User: The target is the ATP-dependent Clp protease proteolytic subunit from Klebsiella: MITLENEAQPRSIQTQESIFIEEKAFRSRMVLVFGNITDTIASDTVRRLLTLDAESNAPITMIISSPGGHLESGDVIHDVSRFVSSPVNMVGTGWVGSAATHLYLGAPRVRRFCLPQTRFLIHQPSGGTGGAASDIALQAAEIIKARERIAGDAANLLI

The starting design is a 65-residue minibinder: MSDLTDEELEENFSDVEILDKPTIELLDGDRMRIISSEKEVIVDISRVALIFDARTGKVRVYRLR

Where does it sit?

Expert: Binder residues 50–55 run alongside target residues 116–122, pairing backbone to backbone. Binder Ile24, Leu26, Ile45 and Phe52 lie against the target helix spanning Ala133 to Arg147, and the binder's N-terminus approaches target Pro67. All structures and outcomes here are computed predictions of the interface, not measurements.

User: What does I24M/F52S/D53Q/A54M do?

Expert: It is predicted to be strongly deleterious, and no reliable pose emerges. Serine lacks the ring that binder Phe52 sets against target Phe120, Ile143, Ile144 and Arg147. That is a plausible cause, though the four substitutions cannot be separated.

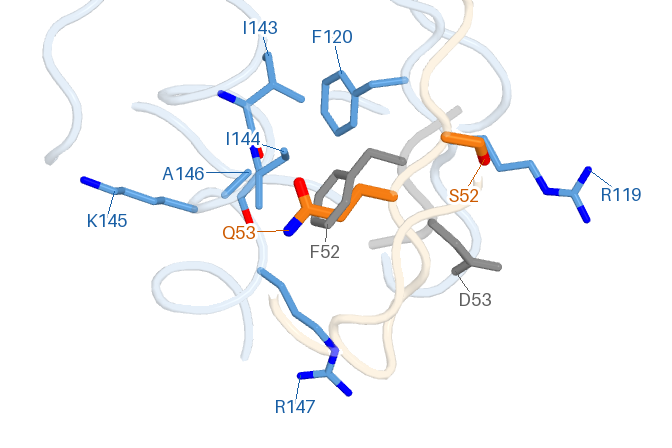
F52S/D53Q laid onto the earlier pose near target Phe120, Ile143 and Arg147, with old side chains gray, new ones orange and target residues blue. Throughout, dashed lines are the polar contacts of just the one model drawn; the text goes by what most predictions agree on, which may be fewer bonds.

User: And M1L/S2T/P22I/F52L?

Expert: The modelled interaction gets much weaker. Binder Leu52 keeps the backbone hydrogen bond to target Phe120 but no longer reaches Arg147, while binder Ile24 and Val59 lose target Ile144. The smaller leucine may support this patch less well.

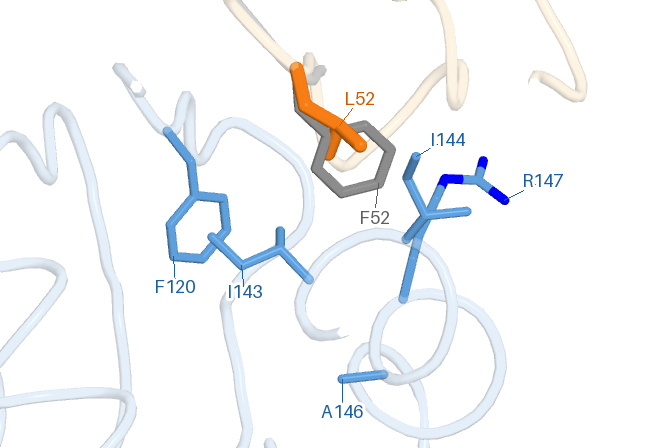
F52L beside target Phe120, Ile143, Ile144 and Arg147.

User: How about I24V/L26F/I45V/F52L?

Expert: This candidate is predicted to weaken binding. Binder Phe26 adds contact with target Ala133, but Val24 falls short of target Ile144 and Leu52 again misses Arg147. Shortening these hydrophobic side chains probably costs more than the new ring supplies.

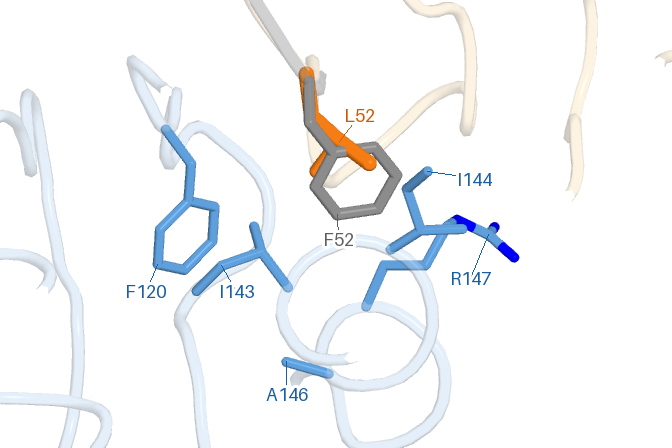
F52L with target Phe120, Ile143 and Arg147.

User: What about D30P alone?

Expert: It is predicted to be neutral. Binder Asp30 rests against target Ala133, whereas proline only grazes it, suggesting that this loop contact matters little. The starting design remains the baseline.

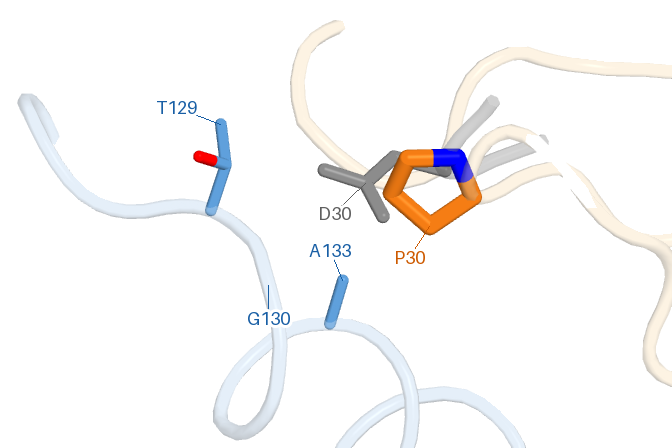
D30P near target Thr129, Gly130 and Ala133.

User: How does I24K/I45V/F52Y/A54K fare?

Expert: It is predicted to be highly damaging, leaving the binder's placement uncertain. Lysine at binder position 24 would bring charge to a nonpolar helix face, and Lys54 would sit near the target's positive Arg147. Either could hurt, as could tyrosine's hydroxyl.

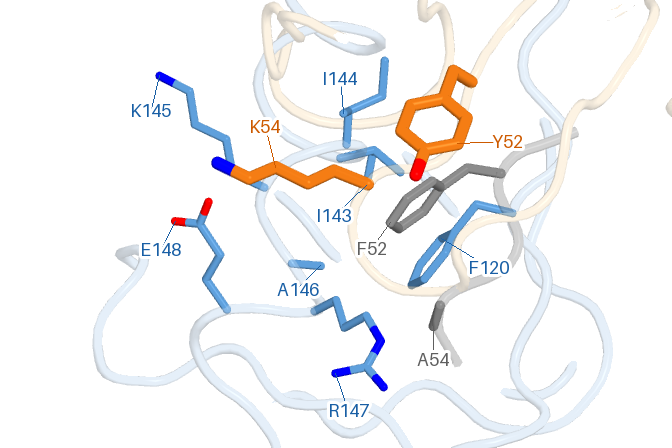
F52Y/A54K laid onto the earlier pose near target Phe120, Ile143 and Arg147.

User: What happens with I24L?

Expert: The modelled interaction gets weaker. Binder Ile24 spans target Ala137, Ala140, Ala141 and Ile144, while leucine keeps only Ala140 and Ile144. The backbone of binder residues 54 and 55 also loses its hydrogen bonds to target Arg147. Since the two side chains are isomers, shape seems to matter here.

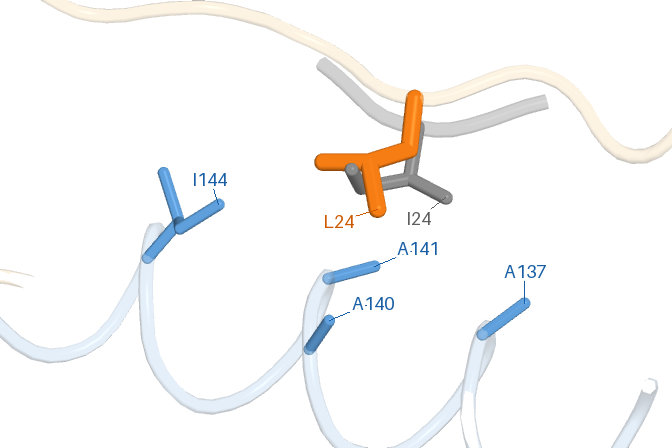
I24L facing target Ala137, Ala140, Ala141 and Ile144.

User: And M1L/S2K/L50K/F52Y?

Expert: This is predicted to weaken binding greatly, with no dependable pose to inspect. Binder Leu50 pairs with target Ile122 through its backbone, and lysine would add charge beside that hydrophobic residue. Tyr52 is again a suspect, but is not isolated.

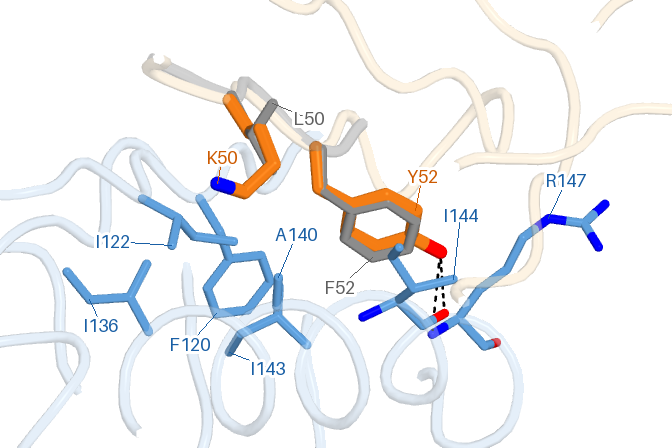
F52Y/L50K near target Phe120, Ile122 and Ile143.

User: What comes of M1A/A49P/A54G/R55Y?

Expert: The set is predicted to be severely deleterious. Binder Gly54 gives up packing against target Thr118, and Tyr55 trades a backbone hydrogen bond with target Pro116 for packing on Pro116 and Ile150. Neither keeps its bond to target Arg147, so the loop is probably less securely held.

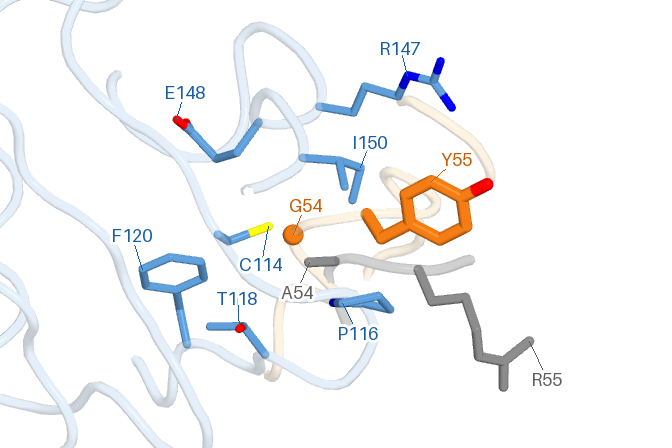
A54G/R55Y among target Pro116, Thr118, Arg147 and Ile150.

User: What does I45L do?

Expert: It is predicted to be deleterious. Binder Ile45 touches target Ala133 and Ile136, but leucine retains only Ala133. Moving the side chain's branch point apparently spoils the fit.

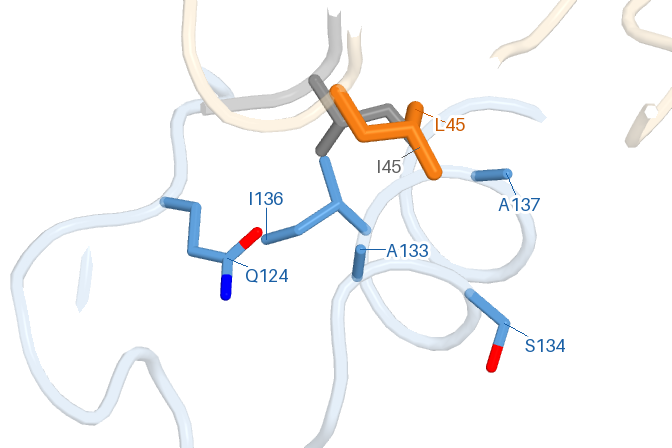
I45L beside target Ala133 and Ile136.

User: And A54M by itself?

Expert: It is predicted to strengthen binding, and becomes the baseline. Binder Ala54 packs only against target Thr118. Methionine also reaches Cys114, Phe120, Ile143, Ala146 and Arg147 while preserving the backbone hydrogen bonds, so its long, flexible side chain appears to fill a largely hydrophobic pocket. The first candidate also contained A54M, which suggests its other substitutions were the problem.

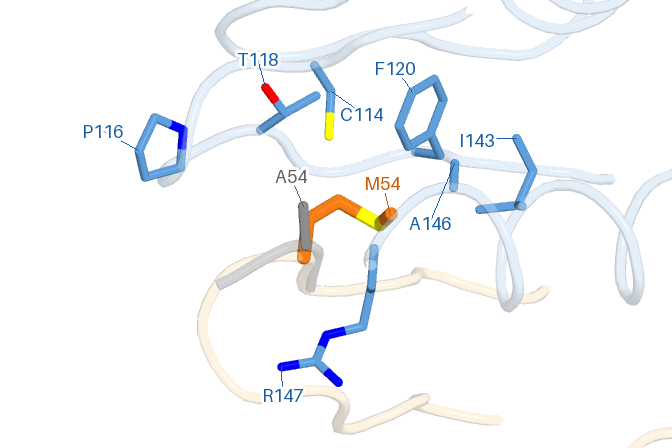
A54M among target Cys114, Thr118, Phe120, Ile143, Ala146 and Arg147.

User: How about S36T/D53N/M54A/K58R?

Expert: The modelled interaction becomes far weaker, so Met54 stays. Alanine vacates the pocket, and binder Phe52 loses target Ile122 and Ala140. Binder positions 36 and 58 make no lasting contact and 53 makes only faint ones, pointing to M54A, though the others may contribute.

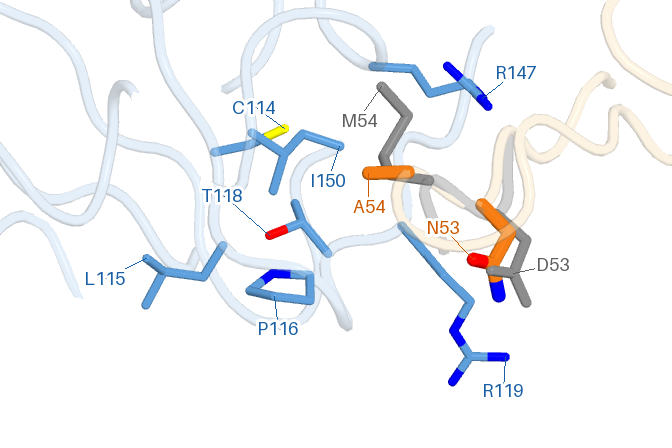
M54A/D53N near target Cys114, Thr118, Arg119 and Arg147.

User: What about L4M/P22I/I24S/F52L?

Expert: This combination is predicted to be very damaging. Small, polar Ser24 abandons the binder's packing on target Ala140, Ala141 and Ile144, and Leu52 stops packing against target Phe120. Binder Ile22 gains Ile144, apparently without compensating.

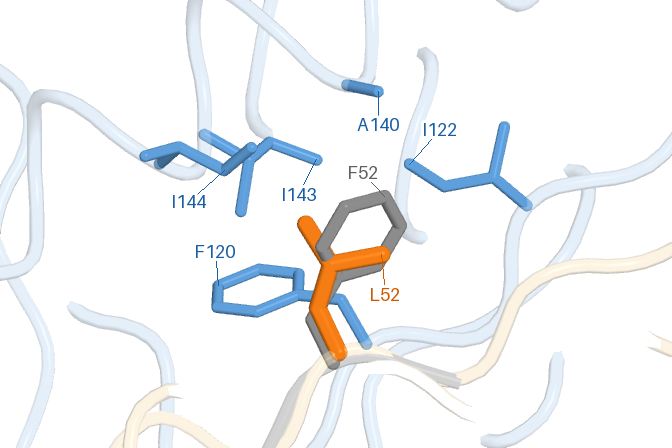
F52L near target Phe120, Ile122, Ala140 and Ile144.

User: And D3M/D6V/L50F/D53S?

Expert: It is predicted to weaken binding. Binder Met3 keeps target Pro67, Phe50 keeps its backbone bond to target Ile122, and Val6 gains target Trp95. These contacts do not explain the decline, though removing acidic residues near target Arg119 might.

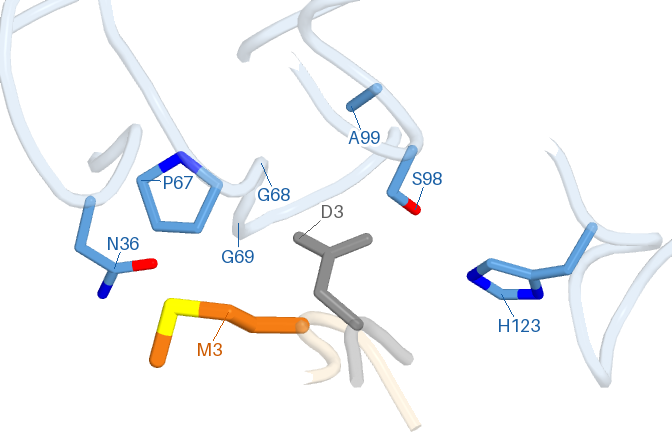
D3M near target Asn36, Pro67 and Gly68.

User: What is the effect of L4M alone?

Expert: It is predicted to be tolerated, with no clear change, and is not carried forward. Binder Leu4 lies against target Leu121 and His123, while methionine merely brushes Trp95 and Leu121. That packing seems dispensable in this baseline.

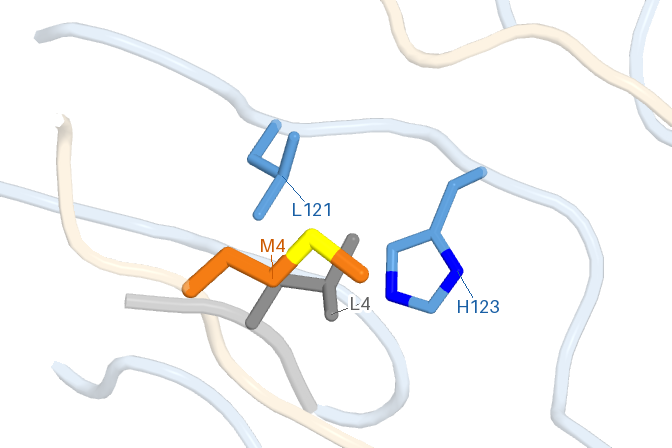
L4M beside target Leu121 and His123.

User: How does D3N/L26P/I45L/G57R do?

Expert: The modelled interaction weakens. Binder Asn3 gains a hydrogen bond to target Asn36, and Arg57 meets target Arg147, a like charge. Meanwhile Pro26, poorly suited to a strand, loses target Ser134 and Ala137, and Leu45 again misses Ile136. Reduced helix coverage is a likely cost.

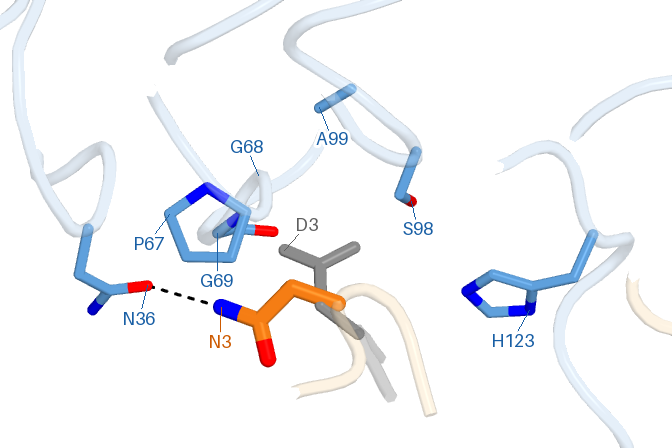
D3N near target Asn36, Pro67, Gly68 and Gly69.

User: And G57Q?

Expert: It is predicted to be deleterious. Binder Gly57 hardly touches target Arg147, whereas glutamine packs against it and forms a hydrogen bond. However, binder Met54 loses target Ile143, so the added contact may come at the pocket's expense.

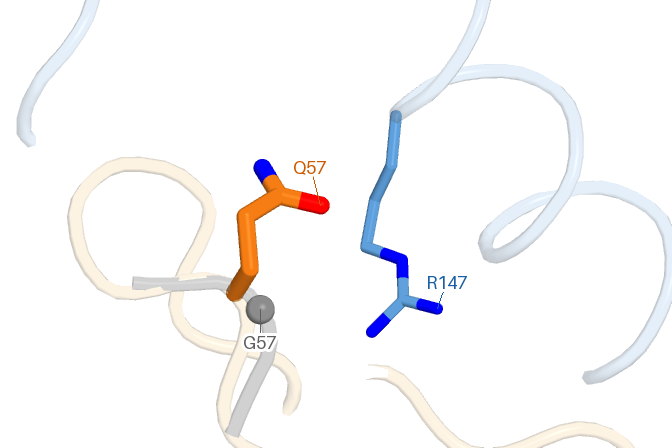
G57Q beside target Arg147.

User: What does S2D/L4M/D6E/D15L do?

Expert: It is predicted to be beneficial, and becomes the baseline. Binder Ser2 offers a backbone hydrogen bond to target His123. Asp2 hydrogen-bonds to His123 and the backbones of Gly69 and Ala99, and nestles against Leu71, Ser98 and Pro125. Binder Met4 adds backbone bonds to target Pro67 and Trp95. The longer Glu6 forms a salt bridge with target Arg119 and leans on Trp95, while Leu15 makes no steady contact. The N-terminus looks better anchored, but no single substitution can take the credit, and L4M alone was neutral.

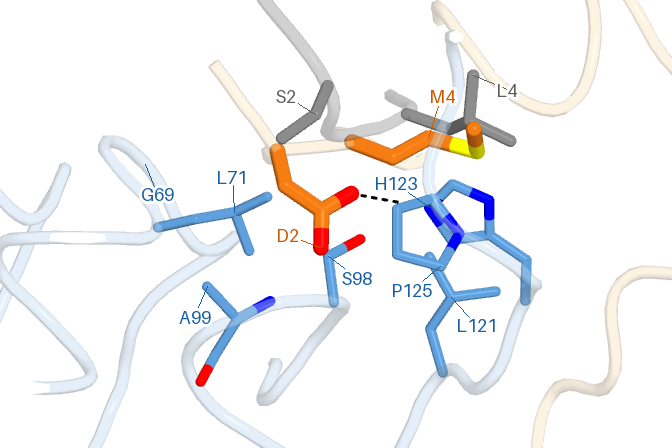
S2D/L4M among target Gly69, Ser98, Ala99, Leu121 and His123.

User: Which design is best overall?

Expert: That one, carrying S2D/L4M/D6E/D15L/A54M. It is predicted to bind much more strongly than the start, with a confidently modelled interface: MDDMTEEELEENFSLVEILDKPTIELLDGDRMRIISSEKEVIVDISRVALIFDMRTGKVRVYRLR

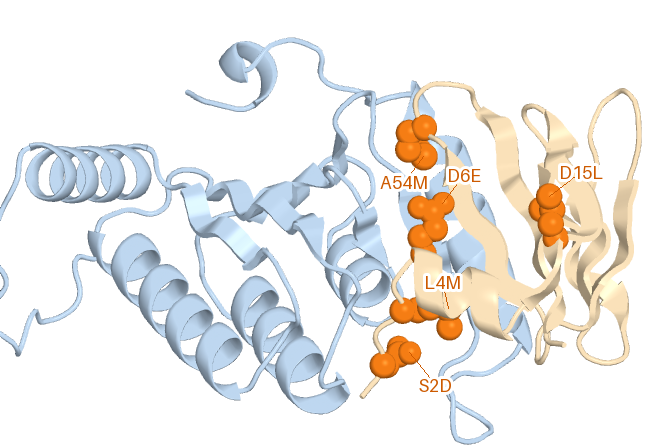
The final complex, with the target pale blue, the binder pale orange and side chains that differ from the start as orange spheres.

User: So what does this target want from a binder?

Expert: The predictions favor backbone pairing from binder positions 50, 52, 54 and 55 to target Ile122, Phe120, Thr118 and Pro116, backed by well-fitted hydrophobic side chains. Methionine at 54 has the clearest support. Phenylalanine appears preferred at 52, although every replacement came with other substitutions. Against the target helix, isoleucine outperforms leucine at binder positions 24 and 45, with Leu26 extending the coverage.

At the binder's N-terminus, the predictions favor Asp2, Met4 and Glu6 as a group, supplying hydrogen bonds around target Gly69 and Ala99 and a salt bridge to Arg119. They disfavor candidates that shrink the central hydrophobic residues or make them polar, put proline at 26, or enlarge Gly57 beside target Arg147.